The target was a DUF924 domain-containing protein from Pseudomonadota, possibly a single domain of it.

Target sequence: MIAEPEEIVRYWFEELSPKAWYGAPASVDAEITVRFGETYETLKDAVPPGCSTTLKACLAAILVLDQFPRNMFRGAPQAFATDAQALALSQRAIAEGLDMKLPPEKRCFVYIPFQHSEDLAVQRRSLELFTALGNPENLDFARRHEAIIARFGRFPHRNASLGRESTPEEEAFLKQPGSSF

Starting minibinder, 67 residues: RRLNIPPRVAELLREIYAERDAARSPADREALRQLRREAARLVERGEYEEAERLIEEFLARYRRRHA

This is the structural model for those sequences.
Amino acid sequence: MIAEPEEIVRYWFEELSPKAWYGAPASVDAEITVRFGETYETLKDAVPPGCSTTLKACLAAILVLDQFPRNMFRGAPQAFATDAQALALSQRAIAEGLDMKLPPEKRCFVYIPFQHSEDLAVQRRSLELFTALGNPENLDFARRHEAIIARFGRFPHRNASLGRESTPEEEAFLKQPGSSF
Amino acid sequence: RRLNIPPRVAELLREIYAERDAARSPADREALRQLRREAARLVERGEYEEAERLIEEFLARYRRRHA
């Protein structure tokens, strides 16, 4: 069953508590898999029509492509496979001014795909967006992401999932608090 | 609305995706997609033992064929 945008937005912002966004238990991972797995497969393979037509459809698609794979594929490379697609939707939403129609607590999820990029220019754009958003905690996370990419050019905490060999400097970094999110 | 999925069933659901992403043949991908759909229907109805049995039996046969 393909979920409607309204169901996806309601699930993320009303059915889940914010605590689940940053440390979801296995039960939430499984629930997302059961309820939204077919929707993810459909969006992953489709030409997305969404951003130019409705705000809610755009936000829902970004959540499905950026957030849900991290729940569904925890520890696997598929967790990151649709990051570029989500970023493209976010860039389009911003270019069309759709992000500014959202309250800040939802708007931050339009910006999160920027901080998931391993491209430094995109990370710098993330800092601009989160500075304008005005939430100190969101900006702190964005700064921590940018600092890692500025230092290593990639996220060392993804190396295991992606089958990438860590450098000795990255191995040392991975032993420190704050090396992952 | 919210689902209280037992941990073992949650793990088995993740295994379906892992096998599907590793599968090379379109027929195998479709079979694993159908398994996930059927398992999801059972889980949404609260039929967790049946979902567990369905997934375990399918994956055991599937892995034996691809060993």

The site ran along a target helix bearing nonpolar Ala30 and Val34 and acidic Glu31, Glu38, Glu41 and Asp45, with Met72 and Phe73 alongside. The binder faced it with an N-terminal loop and two helices. All structures and binding outcomes here were computed, and none was measured. Each mutant was compared with its parent, the best design up to that point.

## Glu44Ile

The Glu44Ile swap in the binder's second helix was expected to enhance affinity. Both side chains lay against target Val34, and isoleucine plausibly made a better neighbour for that nonpolar group than a carboxylate did. This mutant became the parent.

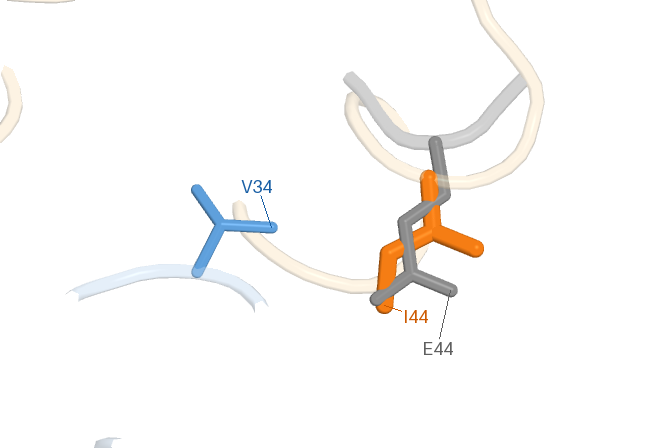
Binder Glu44Ile beside target Val34, with the old side chain gray, the new one orange and the target blue. Dashes in these pictures mark polar contacts in a single prediction; only those that persist from model to model count as bonds in the text.

## Arg2Tyr and Tyr17Leu

With Arg2Tyr in the binder's loop and Tyr17Leu in its first helix, predicted binding was far weaker. Arg2 had formed a salt bridge with target Glu31 and a hydrogen bond to the Glu15 backbone, while Tyr17 had rested on target Thr33 and Phe73. The mutant could not be placed reliably, perhaps for want of the charge, the ring or both.

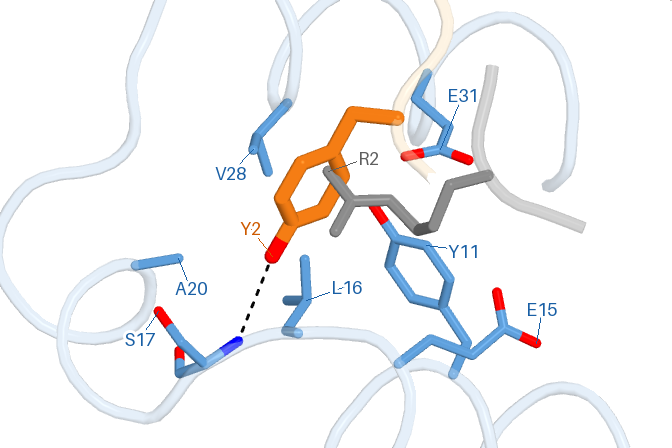
Arg2Tyr among target residues including Tyr11, Glu15 and Glu31.

## Tyr17Phe

Tyr17Phe alone made the binder less likely to bind, by the model. Without its hydroxyl, the ring kept target Thr33 and Phe73 and added Gly37, Glu41 and Met72. Binder Arg20 and Asp21 gained salt bridges to target Asp45 and Lys44, respectively. However, the binder's loop lost hydrogen bonds to target Arg35 and Glu15 and some packing against Glu31, which may have outweighed those gains. The parent stayed.

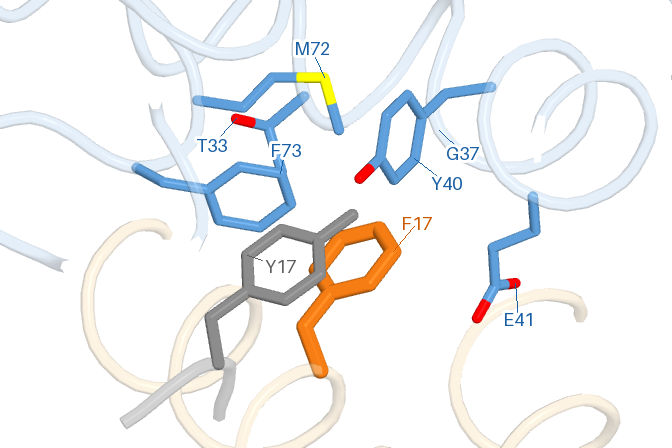
Tyr17Phe with target Thr33, Gly37, Glu41, Met72 and Phe73.

## Arg2Lys and Asp21Glu

The binder carrying Arg2Lys and Asp21Glu was far inferior by the score. Both charges were preserved, yet Lys2 found no lasting partner where arginine had held target Glu15 and Glu31, and its loop neighbours also lost contacts. Glu21 still touched target Gln78, without the hydrogen bond. Lysine may have been a poor stand-in for the broad guanidinium group, though the swaps were not separated.

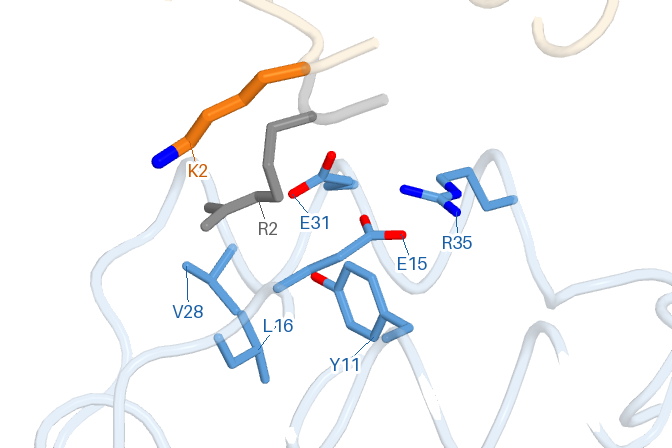
Arg2Lys near target Glu15, Glu31 and Arg35.

## Ile5Trp, Arg14Gln and Ala40Leu

Together, the binder swaps Ile5Trp, Arg14Gln and Ala40Leu were expected to reduce affinity sharply. Ile5 had sat against target Ala30 and Val34, Ala40 against the same valine, and Arg14 had hydrogen-bonded to the backbone of target Arg74. No dependable complex emerged. Crowding around the valine was one plausible cause, and the shorter side chain at binder position 14 another.

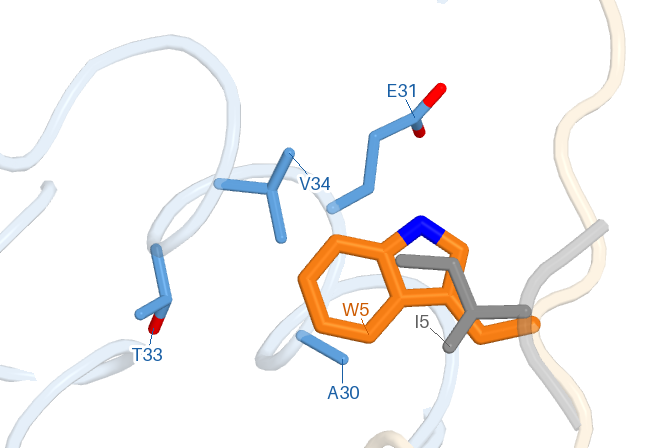
Ile5Trp laid onto the parent's pose, with target Ala30, Glu31, Thr33 and Val34.

## Asp21Glu and Arg36Lys

Predicted binding was weaker when the binder took Asp21Glu and Arg36Lys. This time Glu21 retained the hydrogen bond to target Gln78, although the packing there was lost. In the second helix, Arg36 had lain over target Gly37, whereas lysine only grazed Thr33 and Gly37. Looser packing at either position could have been responsible.

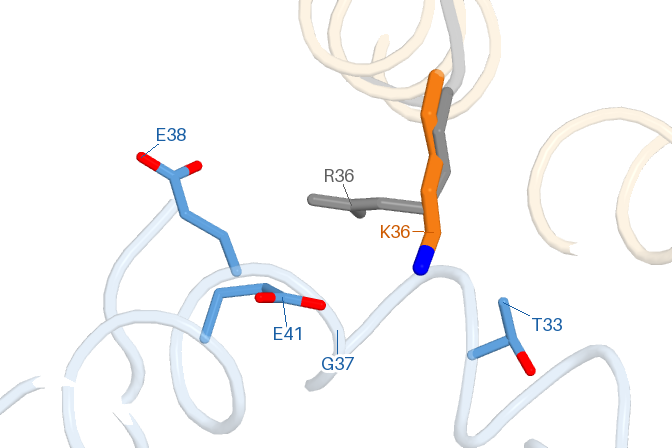
Arg36Lys opposite target Thr33, Gly37, Glu38 and Glu41.

## Arg1Met, Leu3Val and Arg37Gln

By the model, a binder with Arg1Met, Leu3Val and Arg37Gln was much less likely to bind. Its position on the target was uncertain. In the parent, Arg1 and Leu3 had made backbone hydrogen bonds with target Arg35 and Glu31, and the leucine had covered Glu31, Val34 and Arg35. Binder Arg37 had paired with target Glu38. Valine's shorter reach and glutamine's lack of charge were both possible costs.

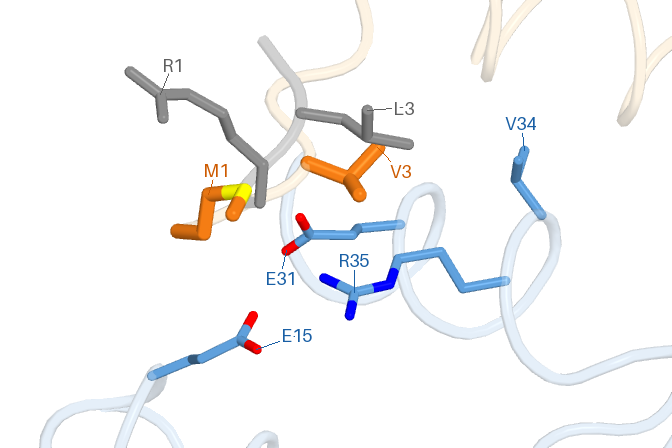
Arg1Met and Leu3Val overlaid on the parent's pose, near target Glu15, Glu31, Val34 and Arg35.

## Leu3Met, Ile5Val and Tyr17Phe

Combining Leu3Met, Ile5Val and Tyr17Phe gave a binder that was superior by the score. Met3 kept leucine's packing partners but not its backbone hydrogen bond, and Val5 held target Ala30 while releasing Val34. Phe17 left target Thr33 to lie against Gly37, Glu41, Met72 and Phe73. Again, salt bridges to target Lys44 and Asp45 appeared and the loop shed contacts.

Since Tyr17Phe alone had fared worse, the loop swaps may have helped accommodate the ring's new seating. All three were carried forward in the new parent.

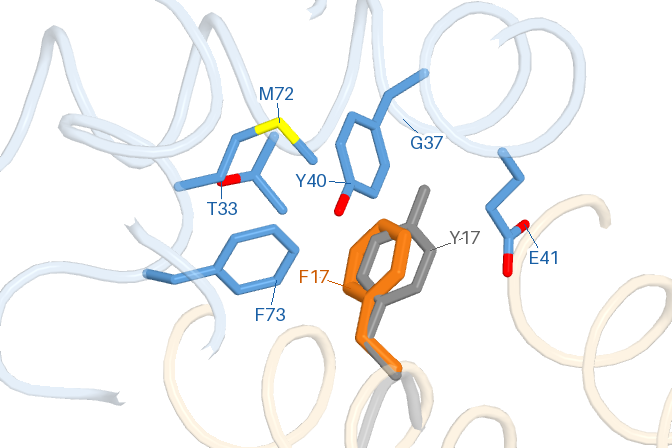
Tyr17Phe, with the old binder laid onto the new pose, amid target Thr33, Gly37, Glu41, Met72 and Phe73.

## Phe17Asn, Arg29Phe and Arg36Thr

The binder swaps Phe17Asn, Arg29Phe and Arg36Thr left predicted binding far weaker. In the parent, Arg29 had formed a salt bridge with target Asp45, and Arg36 with target Glu38 and Glu41. The mutant gave up those charges along with the ring against target Met72 and Phe73, which probably explains why it found no convincing placement.

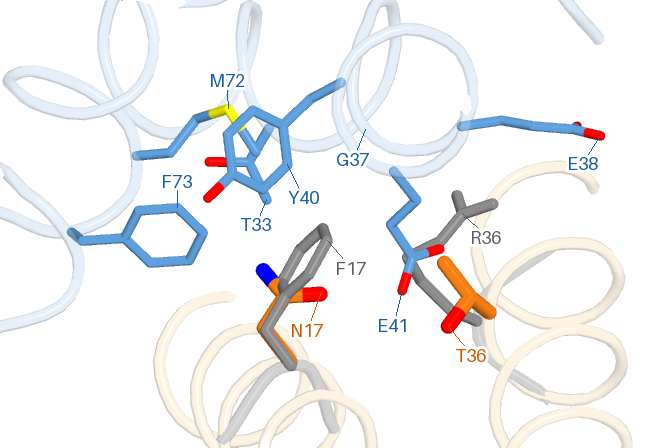
Phe17Asn and Arg36Thr superposed on the parent's pose, with target Glu38, Glu41, Met72 and Phe73.

## Arg1Met, Phe17Met and Arg36Phe

A large drop in affinity was expected from Arg1Met, Phe17Met and Arg36Phe. The binder docked differently: Met1 reached target Gln78, Met17 moved to target Glu31 and Val34, and Phe36 met target Ser27, Ala30 and Glu31. The shift suggested that the original arrangement depended on the ring at position 17, the charge at 36 or both.

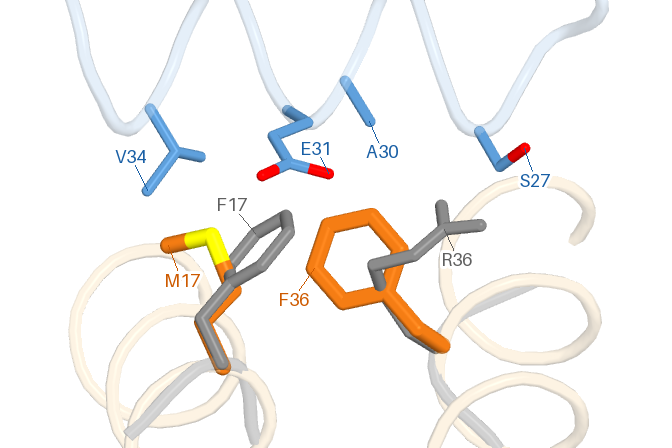
Phe17Met and Arg36Phe, with the old binder laid onto the new pose, beside target Ser27, Ala30, Glu31 and Val34.

## Arg20Lys

The single swap Arg20Lys, in the binder's first helix, was inferior by the score. Like arginine, lysine leaned on target Glu41 and formed salt bridges with Glu41 and Asp45. The contacts therefore did not explain the difference, but positive charge alone was apparently insufficient.

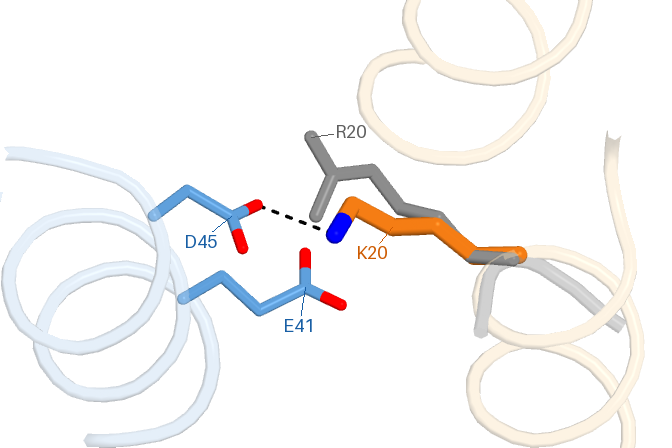
Arg20Lys facing target Glu41 and Asp45.

## Arg20His and Ile44Trp

Arg20His with Ile44Trp made the binder far less likely to bind, by the model, and no trustworthy pose was found. Histidine, shorter and mostly neutral, would struggle to replace arginine between target Glu41 and Asp45. Tryptophan may also have been too bulky for isoleucine's place against target Val34.

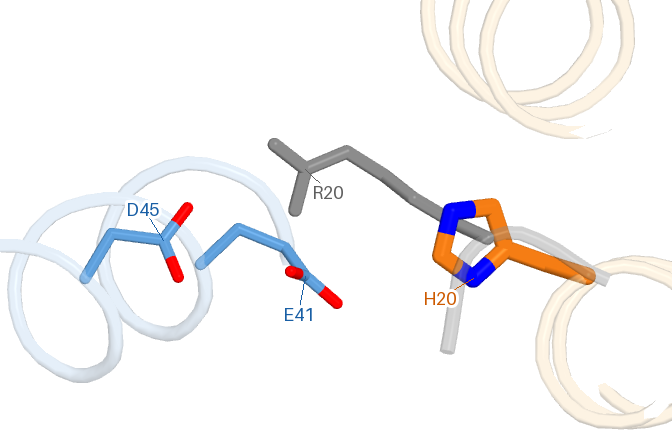
Arg20His alongside target Glu41 and Asp45.

## Phe17Trp, Arg33Pro and Arg36Glu

For the binder with Phe17Trp, Arg33Pro and Arg36Glu, predicted binding was much weaker. Arg33 had paired with target Glu38 and hydrogen-bonded to Thr42, whereas proline could do neither and risked distorting the helix. Glu36 put a negative charge where arginine had met target Glu38 and Glu41, and Trp17 needed more room. Without a reliable complex, these remained inferences.

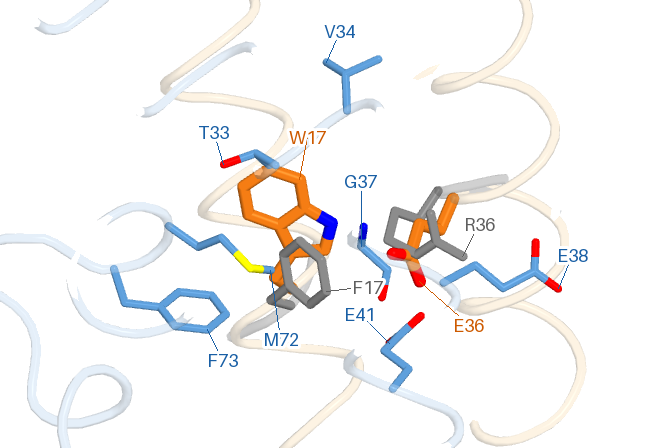
Phe17Trp and Arg36Glu laid onto the parent's pose, near target Gly37, Glu38, Glu41, Met72 and Phe73.

## Phe17Pro

On its own, binder Phe17Pro was far inferior by the score. The swap removed the ring that had covered target Gly37, Glu41, Met72 and Phe73, and the docking became uncertain. Proline also lacks the amide hydrogen a helix needs, so the damage may have involved the fold as well as the interface.

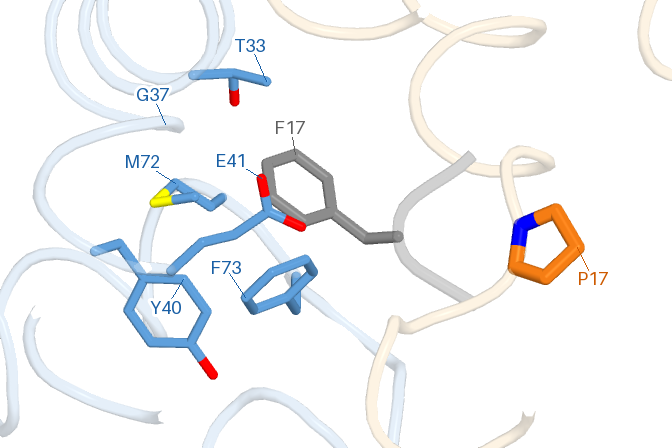
Phe17Pro overlaid on the parent's pose, with target Gly37, Tyr40, Glu41, Met72 and Phe73.

## Ala10Leu and Ile44Glu

Predicted binding was stronger with Ala10Leu and Ile44Glu, the latter restoring the binder's starting residue. Ala10 had only brushed target Ala30, but leucine settled against both Ala30 and Thr33. Glu44 stayed on target Val34. Binder Arg14 gained hydrogen bonds to the backbone of target Asn71 and Met72, while Met3 let go of target Arg35. Fuller packing along the first helix was a plausible reason, though Ala10Leu was never tested alone. Both swaps were kept.

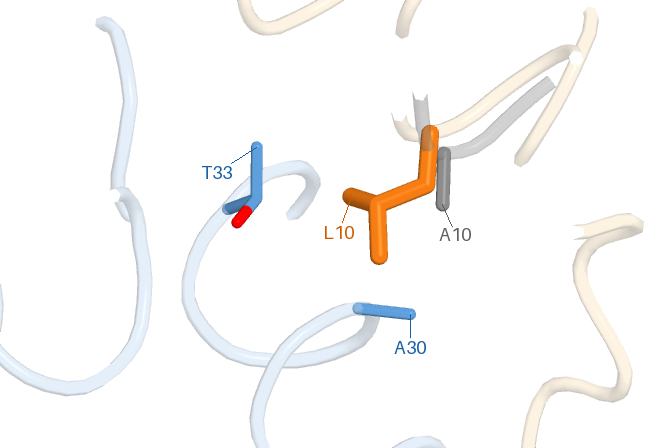
Ala10Leu next to target Ala30 and Thr33.

## The resulting design

That mutant was the best overall and was far superior to the start by the score. It differed from the starting binder by Leu3Met, Ile5Val, Ala10Leu and Tyr17Phe.

Final sequence: RRMNVPPRVLELLREIFAERDAARSPADREALRQLRREAARLVERGEYEEAERLIEEFLARYRRRHA

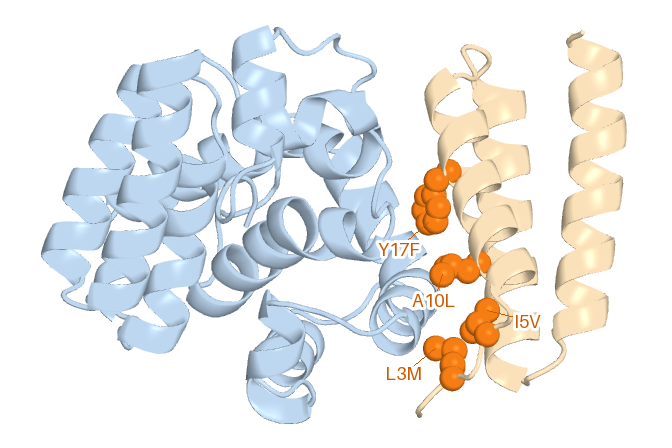
The final complex, with the target pale blue, the binder pale orange and side chains that differ from the start as orange spheres.

The predictions favored nonpolar cover for target Ala30, Thr33 and Val34, supplied by binder Met3, Val5, Leu10, Leu13 and Val43. Binder position 44 accepted isoleucine or glutamate, with isoleucine preferred in the direct comparison. At position 17 they favored a six-membered aromatic ring against target Met72 and Phe73, phenylalanine surpassing tyrosine only alongside the loop swaps.

Opposite target Glu38, Glu41 and Asp45, the favored binder presented arginines at 20, 29, 33, 36 and 37. Its Asp21 paired with target Lys44, and its Arg14 held the target backbone. The predictions argued against proline at 17 and even lysine at 20. Less directly, because those swaps came in combinations, they disfavored replacing Arg2 or the second helix's interface arginines, lengthening Asp21, and putting bulky side chains around target Val34.